Mutating a helical minibinder against a Novosphingobium cupin

The target was a cupin type-2 domain-containing protein from an unclassified Novosphingobium, and the sequence used may be just one domain of it.

Target sequence: MPKIVLMRDAESEWEQVDGDWKAKYAKGDASLRFKRLMRHGMAGMPNVQRTEYMPHHHEPPHSHPEDEVIFVLSGTLFHGRDRLGFGDAIYVARDTTYSLRTEEEGASFVRVGFGDLSAPAA

The site was mostly loops, with an aromatic and proline-rich patch (W21, Y25, H56, H58, P60, P61) and a more polar region around H79, R81, D82 and R101. The binder was a 63-residue minibinder.

Starting sequence: MLIKELIKELALYFYENSDKSKSAGKVYNKFADAAYDIYEENGYDTYDADEVAWEYFLKYVLP

This is the structural model for those sequences.
């Protein structure tokens, strides 16, 4: 198994998530796009995504079975009333319910998902 | 419980007074911010407001 893995931004494609806000608000706002830079794998690689939220995007309350860190690259990301700008980070432990949103500036960030997944073989 | 009743009243106010042709995200941002004010004014942690704000937004603001 390789010990060093490179993923180039130019080799990654944007995945666009758009939709009718009424249909998407039943499941959350989908005004975002992301690049999947690394995926969880046999070598224990983390999930790494570069994500952009449009202005006034709402990621509704949800949880993940993995720990994660979000590091903000631009704009302003809100967790409740906590304002996160360039250089700020938020850690969310697995199985923790949280939501995220943006205002006029939107936001871009890196999301790293890692750690031991749930009891059945991650 | 009393706090959820206040958020429902807020949601019904937004239902009556928000321009439904505008972005739902813009409406939600204003609604959630007001819900956070209500939580804070009543001694609650605003982190606890997110689920109620989202649920009541979908249920009462944009049914």
């Amino acid at each position: 198994m390789p010990k060093i893995v490179l993923m180039r931004d130019a080799e990654s494609e944007w995945e666009q998530v758009d939709g009718d806000w009424k249909a998407k608000y039943a499941k959350g706002d989908a005004s975002l796009r992301f690049k999947r830079l690394m995926r969880h794998g046999m070598a224990g690689m983390p999930n790494v995504q570069r994500t952009e939220y449009m202005p006034h995007h709402h990621e509704p309350p949800h949880s993940h079975p993995e720990d994660e860190v979000i590091f903000v690259l631009s704009g302003t990301l809100f967790h409740g009333r906590d304002r996160l700008g360039f250089g700020d980070a938020i850690y969310v432990a697995r199985d923790t319910t949280y939501s995220l949103r943006t205002e006029e500036e939107g936001a871009s960030f890196v999301r790293v998902g890692f750690g031991d997944l749930s009891a059945p073989a991650a | 419980m009393l706090i959820k009743e206040l958020i429902k009243e807020l949601a019904l106010y937004f239902y009556e007074n928000s321009d439904k042709s505008k972005s739902a995200g813009k409406v939600y941002n204003k609604f959630a911010d007001a819900a956070y004010d209500i939580y804070e004014e009543n001694g609650y942690d605003t982190y606890d407001a997110d689920e109620v704000a989202w649920e009541y937004f979908l249920k009462y603001v944009l049914p």

All structures and effects on binding described here were computed predictions, not measurements.

The starting binder used its second and third helices. From the second, N29 hydrogen-bonded to the target's H56, R101 and T102 backbone, while D33, D37 and E40 formed salt bridges with R81. From the third, W54 lay against the target's Y25, H58, P60 and P61. Each design was made from the running best and compared with it.

The first design, K26L with Y28Q and E40L, was far less likely to bind, by the model. In the second helix, K26 had rested on the target's H56, Y28 on H58, and E40 had paired with R81. The variant could not be placed reliably. Losing an aromatic ring and a salt bridge together was a plausible cause, but the effects could not be separated.

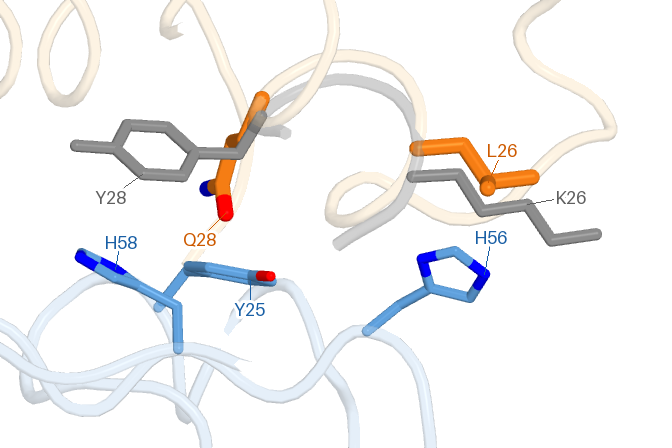
Y28Q and K26L laid onto the earlier pose near the target's Y25, H56 and H58, with old side chains gray, new ones orange and target residues blue. Here and below, any dashes link polar atoms that lie close in one sampled model; the text counts only contacts that most of the models share.

With A32I, predicted affinity rose. The second-helix alanine had made no lasting contact, whereas isoleucine reached the target's R101. Arginine has a nonpolar stretch below its charged tip, and the larger side chain probably settled against it. This became the running best.

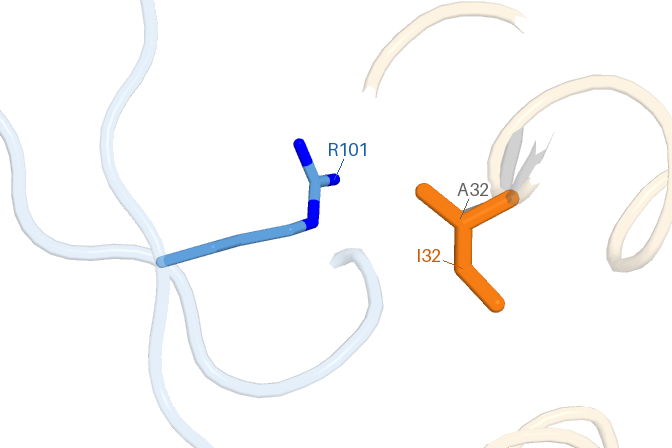
A32I beside the target's R101.

L58I left predicted affinity about level. The third-helix leucine had leaned on the target's Y25, which isoleucine no longer reached, and the binder's A24 came away from W21. These contacts apparently mattered little, and leucine stayed.

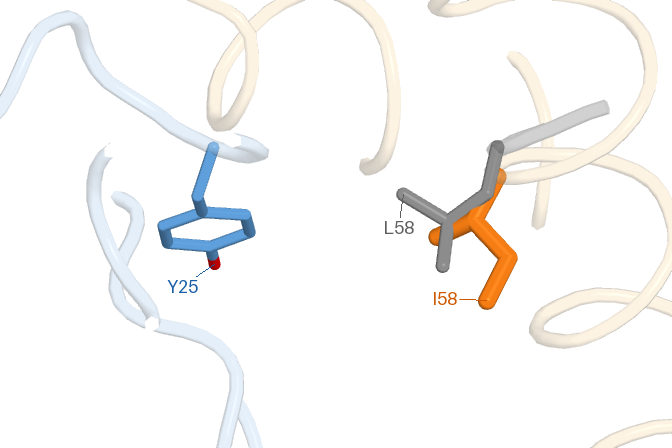
L58I beside the target's Y25.

Y36V with L62Y was strongly disfavored by the calculation. Y36, in the second helix, had covered the target's G80 and R81, and L62, ending the third, had met W21 and Y25. No dependable pose emerged. Valine may have been too short to replace the ring, or tyrosine too bulky for the leucine's place.

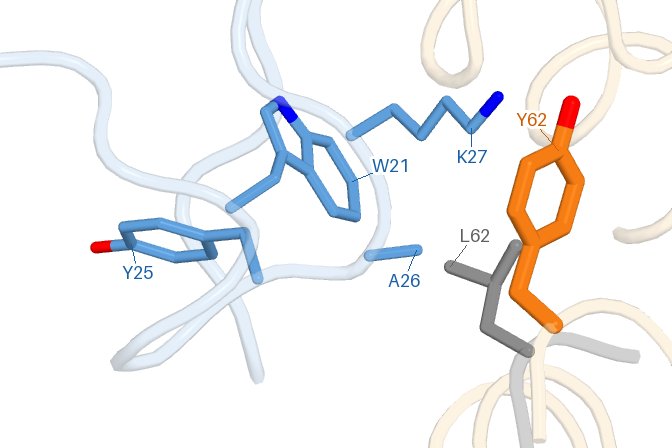
L62Y with the target's W21, Y25, A26 and K27.

Y28W and I32D together were expected to reduce affinity sharply. The binder's Y28 had packed against the target's H58 and its I32 against R101, and the new placement was too uncertain to read. Aspartate near arginine might look attractive, but it removed nonpolar surface, and the larger tryptophan could equally have been responsible.

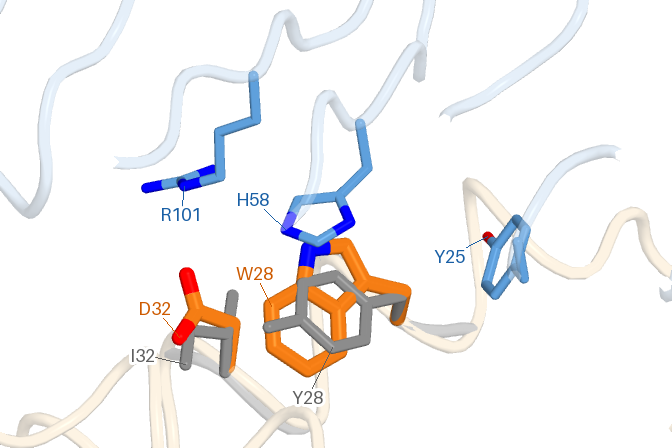
Y28W and I32D laid onto the earlier pose near the target's Y25, H58 and R101.

Predicted affinity fell steeply with G25T and Y28F. The second-helix glycine had only grazed the target's W21 and H56, while threonine packed and hydrogen-bonded at H56 and H58. The binder's F28 kept the contact with H58 and added W21. These richer contacts did not explain the loss, though a branched side chain may have strained a close approach that glycine allowed.

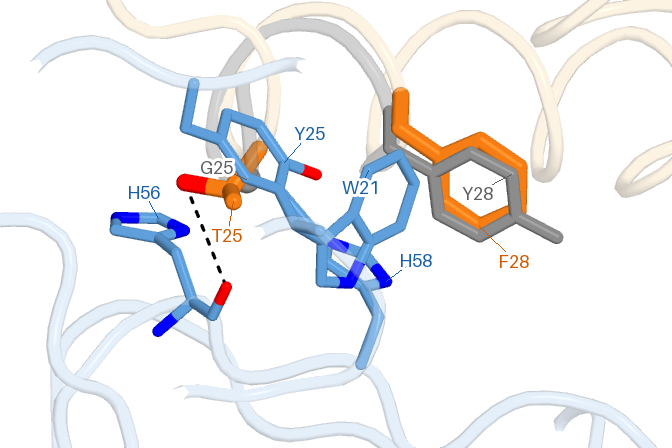
G25T and Y28F among the target's W21, Y25, H56 and H58.

L62V was neither favored nor disfavored by the calculation. The shorter side chain kept the target's Y25 but lost W21, and the binder's Y47 stopped packing against D82. The helix end seemed to tolerate a smaller aliphatic residue, but the mutation was not kept.

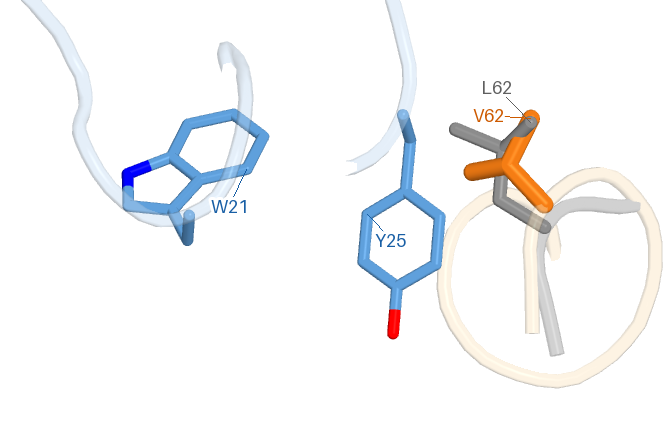
L62V beside the target's W21 and Y25.

T46V with Y47H made the design more likely to bind, by the model. In the third helix, valine brushed the target's R81 where threonine had made no stable contact. Histidine kept the tyrosine's packing on H79 but gave up D82, hydrogen bond included, so that bond was apparently dispensable. Elsewhere, the binder's G25 gained a backbone hydrogen bond to the target's D29, and its A24 left W21. Neither mutation could take the credit alone, and both entered the running best.

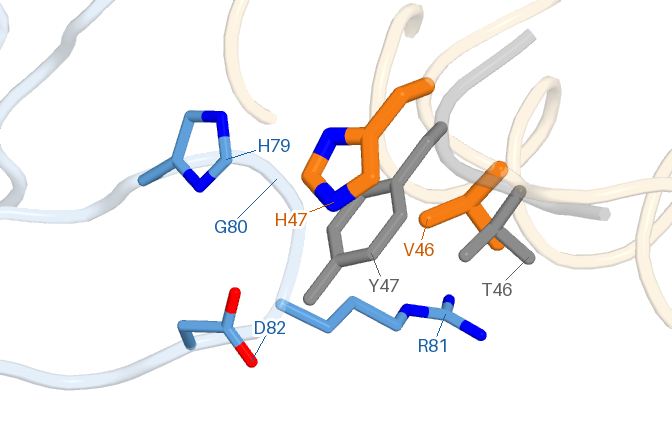
Y47H and T46V near the target's H79, G80, R81 and D82.

K20E with D37N barely moved predicted affinity. The binder's loop position 20 stayed clear of the target, and N37 replaced a salt bridge to R81 with a hydrogen bond. The pose shifted, bringing the binder's V46 onto R81, while its A24 lost Y25 and its D33 lost a backbone hydrogen bond to R81. The remaining acids perhaps sufficed for the arginine. The running best stood.

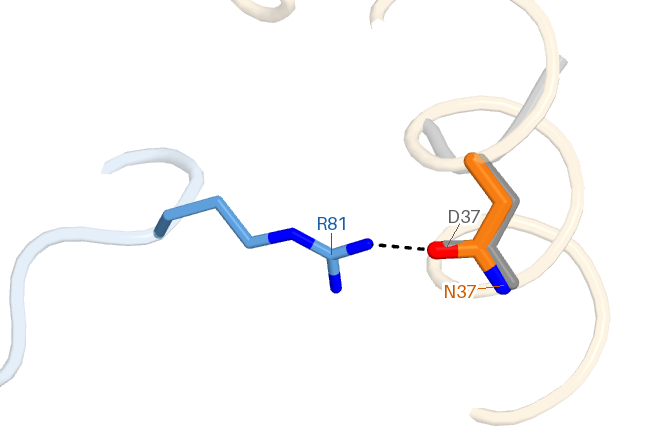
D37N beside the target's R81.

The combination of S23F, D33N and F57I was far less likely to bind, by the model. The binder's loop residue S23 and third-helix F57 had lightly touched the target's D29 and Y25, respectively, and their replacements held no contact. N33 kept the backbone hydrogen bond to R81 but traded the salt bridge for a hydrogen bond to E103. The binder's G25 also lost its bond to D29. The missing charge may have contributed, though it was not tested alone.

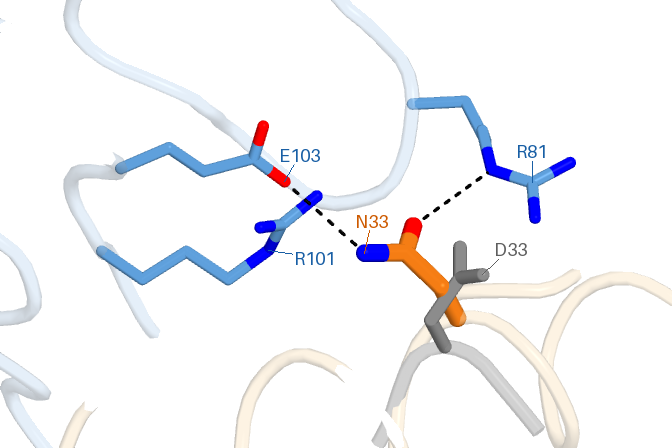
D33N with the target's R81, R101 and E103.

Y15K, N29H and H47N together were heavily disfavored by the calculation. Position 15, in the first helix, was off the interface before and after. The binder's H29 still hydrogen-bonded to the target's R101, but exchanged H56 and the T102 backbone for F78 and E103. Its N47 only skimmed H79 and G80. Asparagine's compact amide, both donor and acceptor, may have fitted position 29 in a way the ring could not.

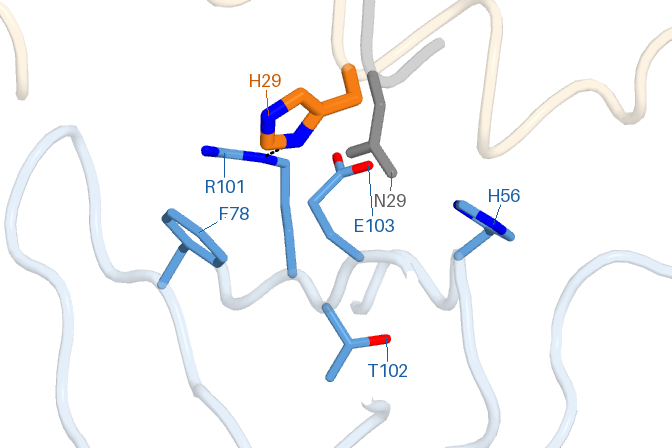
N29H among the target's H56, F78, R101, T102 and E103.

Predicted affinity fell with N29K, E40Q and L58M. The binder's K29 abandoned the asparagine's hydrogen bonds for a salt bridge with the target's E103. Its Q40 held R81 by a neutral hydrogen bond, and its M58 grazed W21 instead of Y25. The pose moved, and the bond from the binder's G25 to the target's D29 disappeared. The new ion pair apparently did not repay these losses.

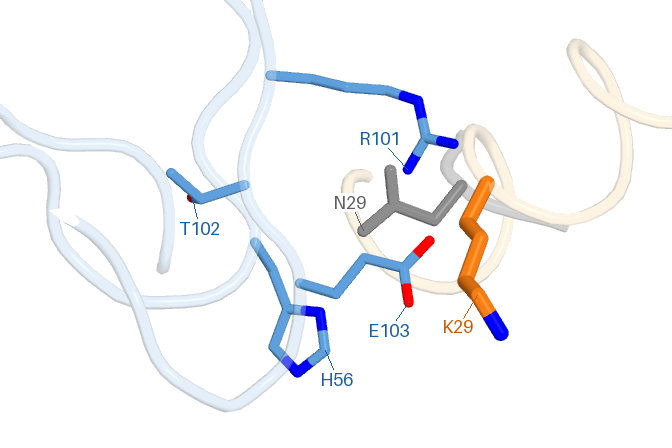
N29K with the target's H56, R101, T102 and E103.

F57S alone was expected to reduce affinity. Phenylalanine had only brushed the target's Y25, serine made no steady contact, and the binder's G25 again lost its bond to the target's D29. So light a contact hardly explained the drop, and the ring may also have braced the binder's own helices.

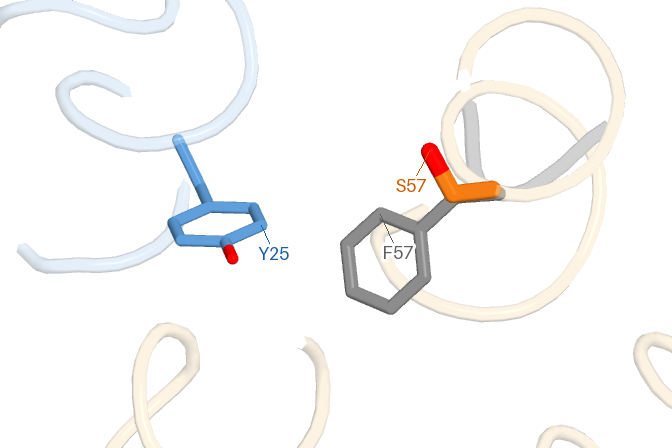
F57S beside the target's Y25.

For H47K, predicted affinity was essentially unchanged. Lysine packed on the target's H79, as histidine had, and also on G80, while the binder's V46 settled onto R81. A long aliphatic chain could seemingly stand in for a ring here, but histidine was retained.

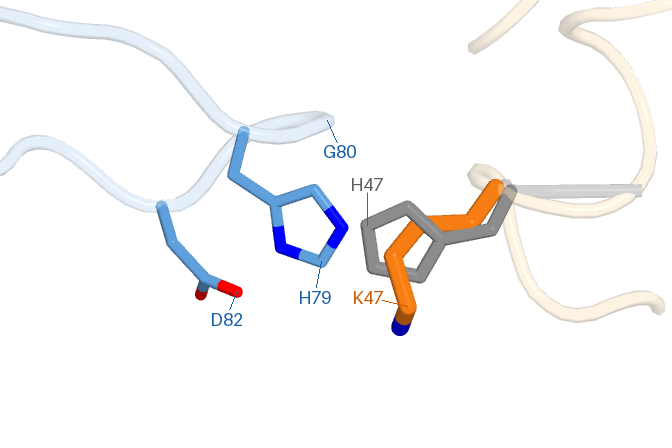
H47K near the target's H79, G80 and D82.

K26V, I38L and L58K were together favored by the calculation. The binder's V26 packed on the target's H56 as lysine had, position 38 remained off the interface, and K58 gave up a faint contact with Y25. The larger change was a shift in pose: the binder's Y15 met the target's K24 and its S18 hydrogen-bonded to Y25, although its K20 came near the like-charged K24 and its G25 lost the bond to D29. The gain may have come from this reseating, and all three mutations passed into the running best.

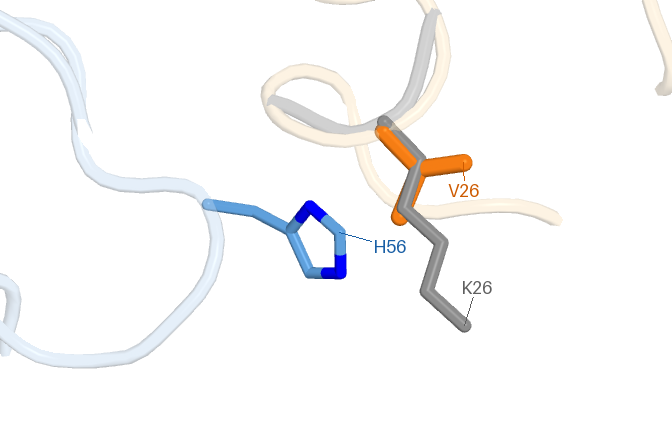
K26V beside the target's H56.

W54M with L62F was less likely to bind, by the model. Methionine kept the tryptophan's contacts with the target's W21, P60 and P61 but lost H58. Phenylalanine held none of the leucine's contacts with W21, K22 and Y25. The binder's Y15, S18 and K20 lost their recent contacts, while its G25 and N29 reached H58 and its D50 hydrogen-bonded to S99. Poorer coverage of the aromatic patch was a likely cause, from either mutation or both.

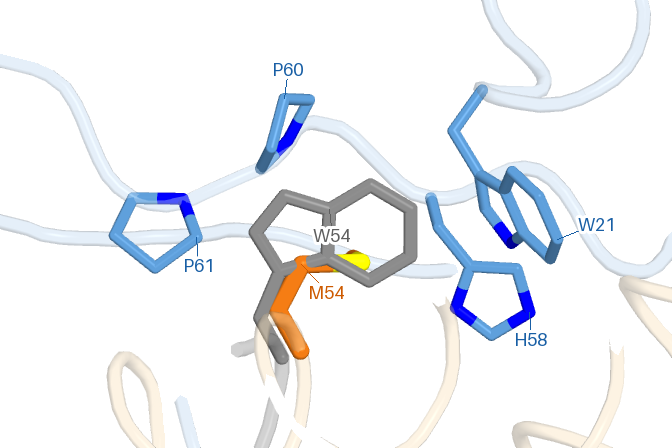
W54M among the target's W21, H58, P60 and P61.

N29K, D37S and V61F together lowered predicted affinity greatly. The binder's K29 again forfeited the asparagine's hydrogen bonds, now pairing with the target's E103 and E104, and S37 kept only a hydrogen bond to R81. In the third helix, F61 stayed on Y25 but lost valine's backbone hydrogen bond to K24. The binder's S18 and K20 also lost contacts, while its V46 gained R81 and its P63 gained K24. As before, new salt bridges did not seem to compensate.

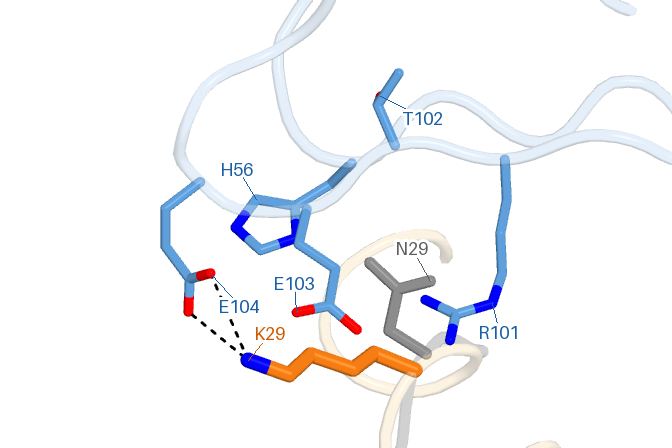
N29K with the target's H56, R101, T102, E103 and E104.

The best design overall carried K26V, A32I, I38L, T46V, Y47H and L58K. It was far more likely to bind than the start, by the model, and its interface was confidently predicted.

Final sequence: MLIKELIKELALYFYENSDKSKSAGVVYNKFIDAAYDLYEENGYDVHDADEVAWEYFKKYVLP

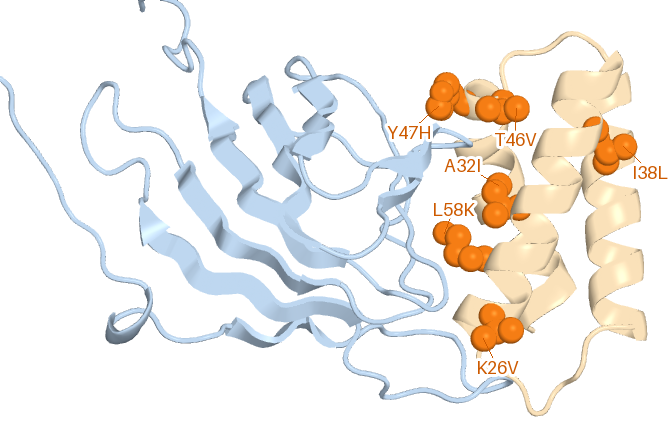
The final complex, with the target pale blue, the binder pale orange and side chains that differ from the start as orange spheres.

The predictions favored a binder that combined nonpolar cover with well-placed polar groups. Isoleucine at binder position 32, against the target's R101, was the only gain traced to a single mutation. The favored interface also kept N29 for the target's H56, R101 and T102, Y28 on H58, and Y36 with the acids D33, D37 and E40 at R81. On the aromatic patch it used the binder's large W54, with F57 and aliphatic residues at 61 and 62. Binder position 47 accepted histidine or lysine against H79, position 58 needed no contact, and asparagine was tolerated at 37.

Serine at binder position 57 was disfavored on its own. Replacing G25, Y28, N29, D33, Y36, E40 or W54, or putting an aromatic residue at 61 or 62, was disfavored whenever tried, but always alongside other mutations, so those cautions were less certain. Reaching for the target's E103 at the expense of existing polar contacts never improved the prediction.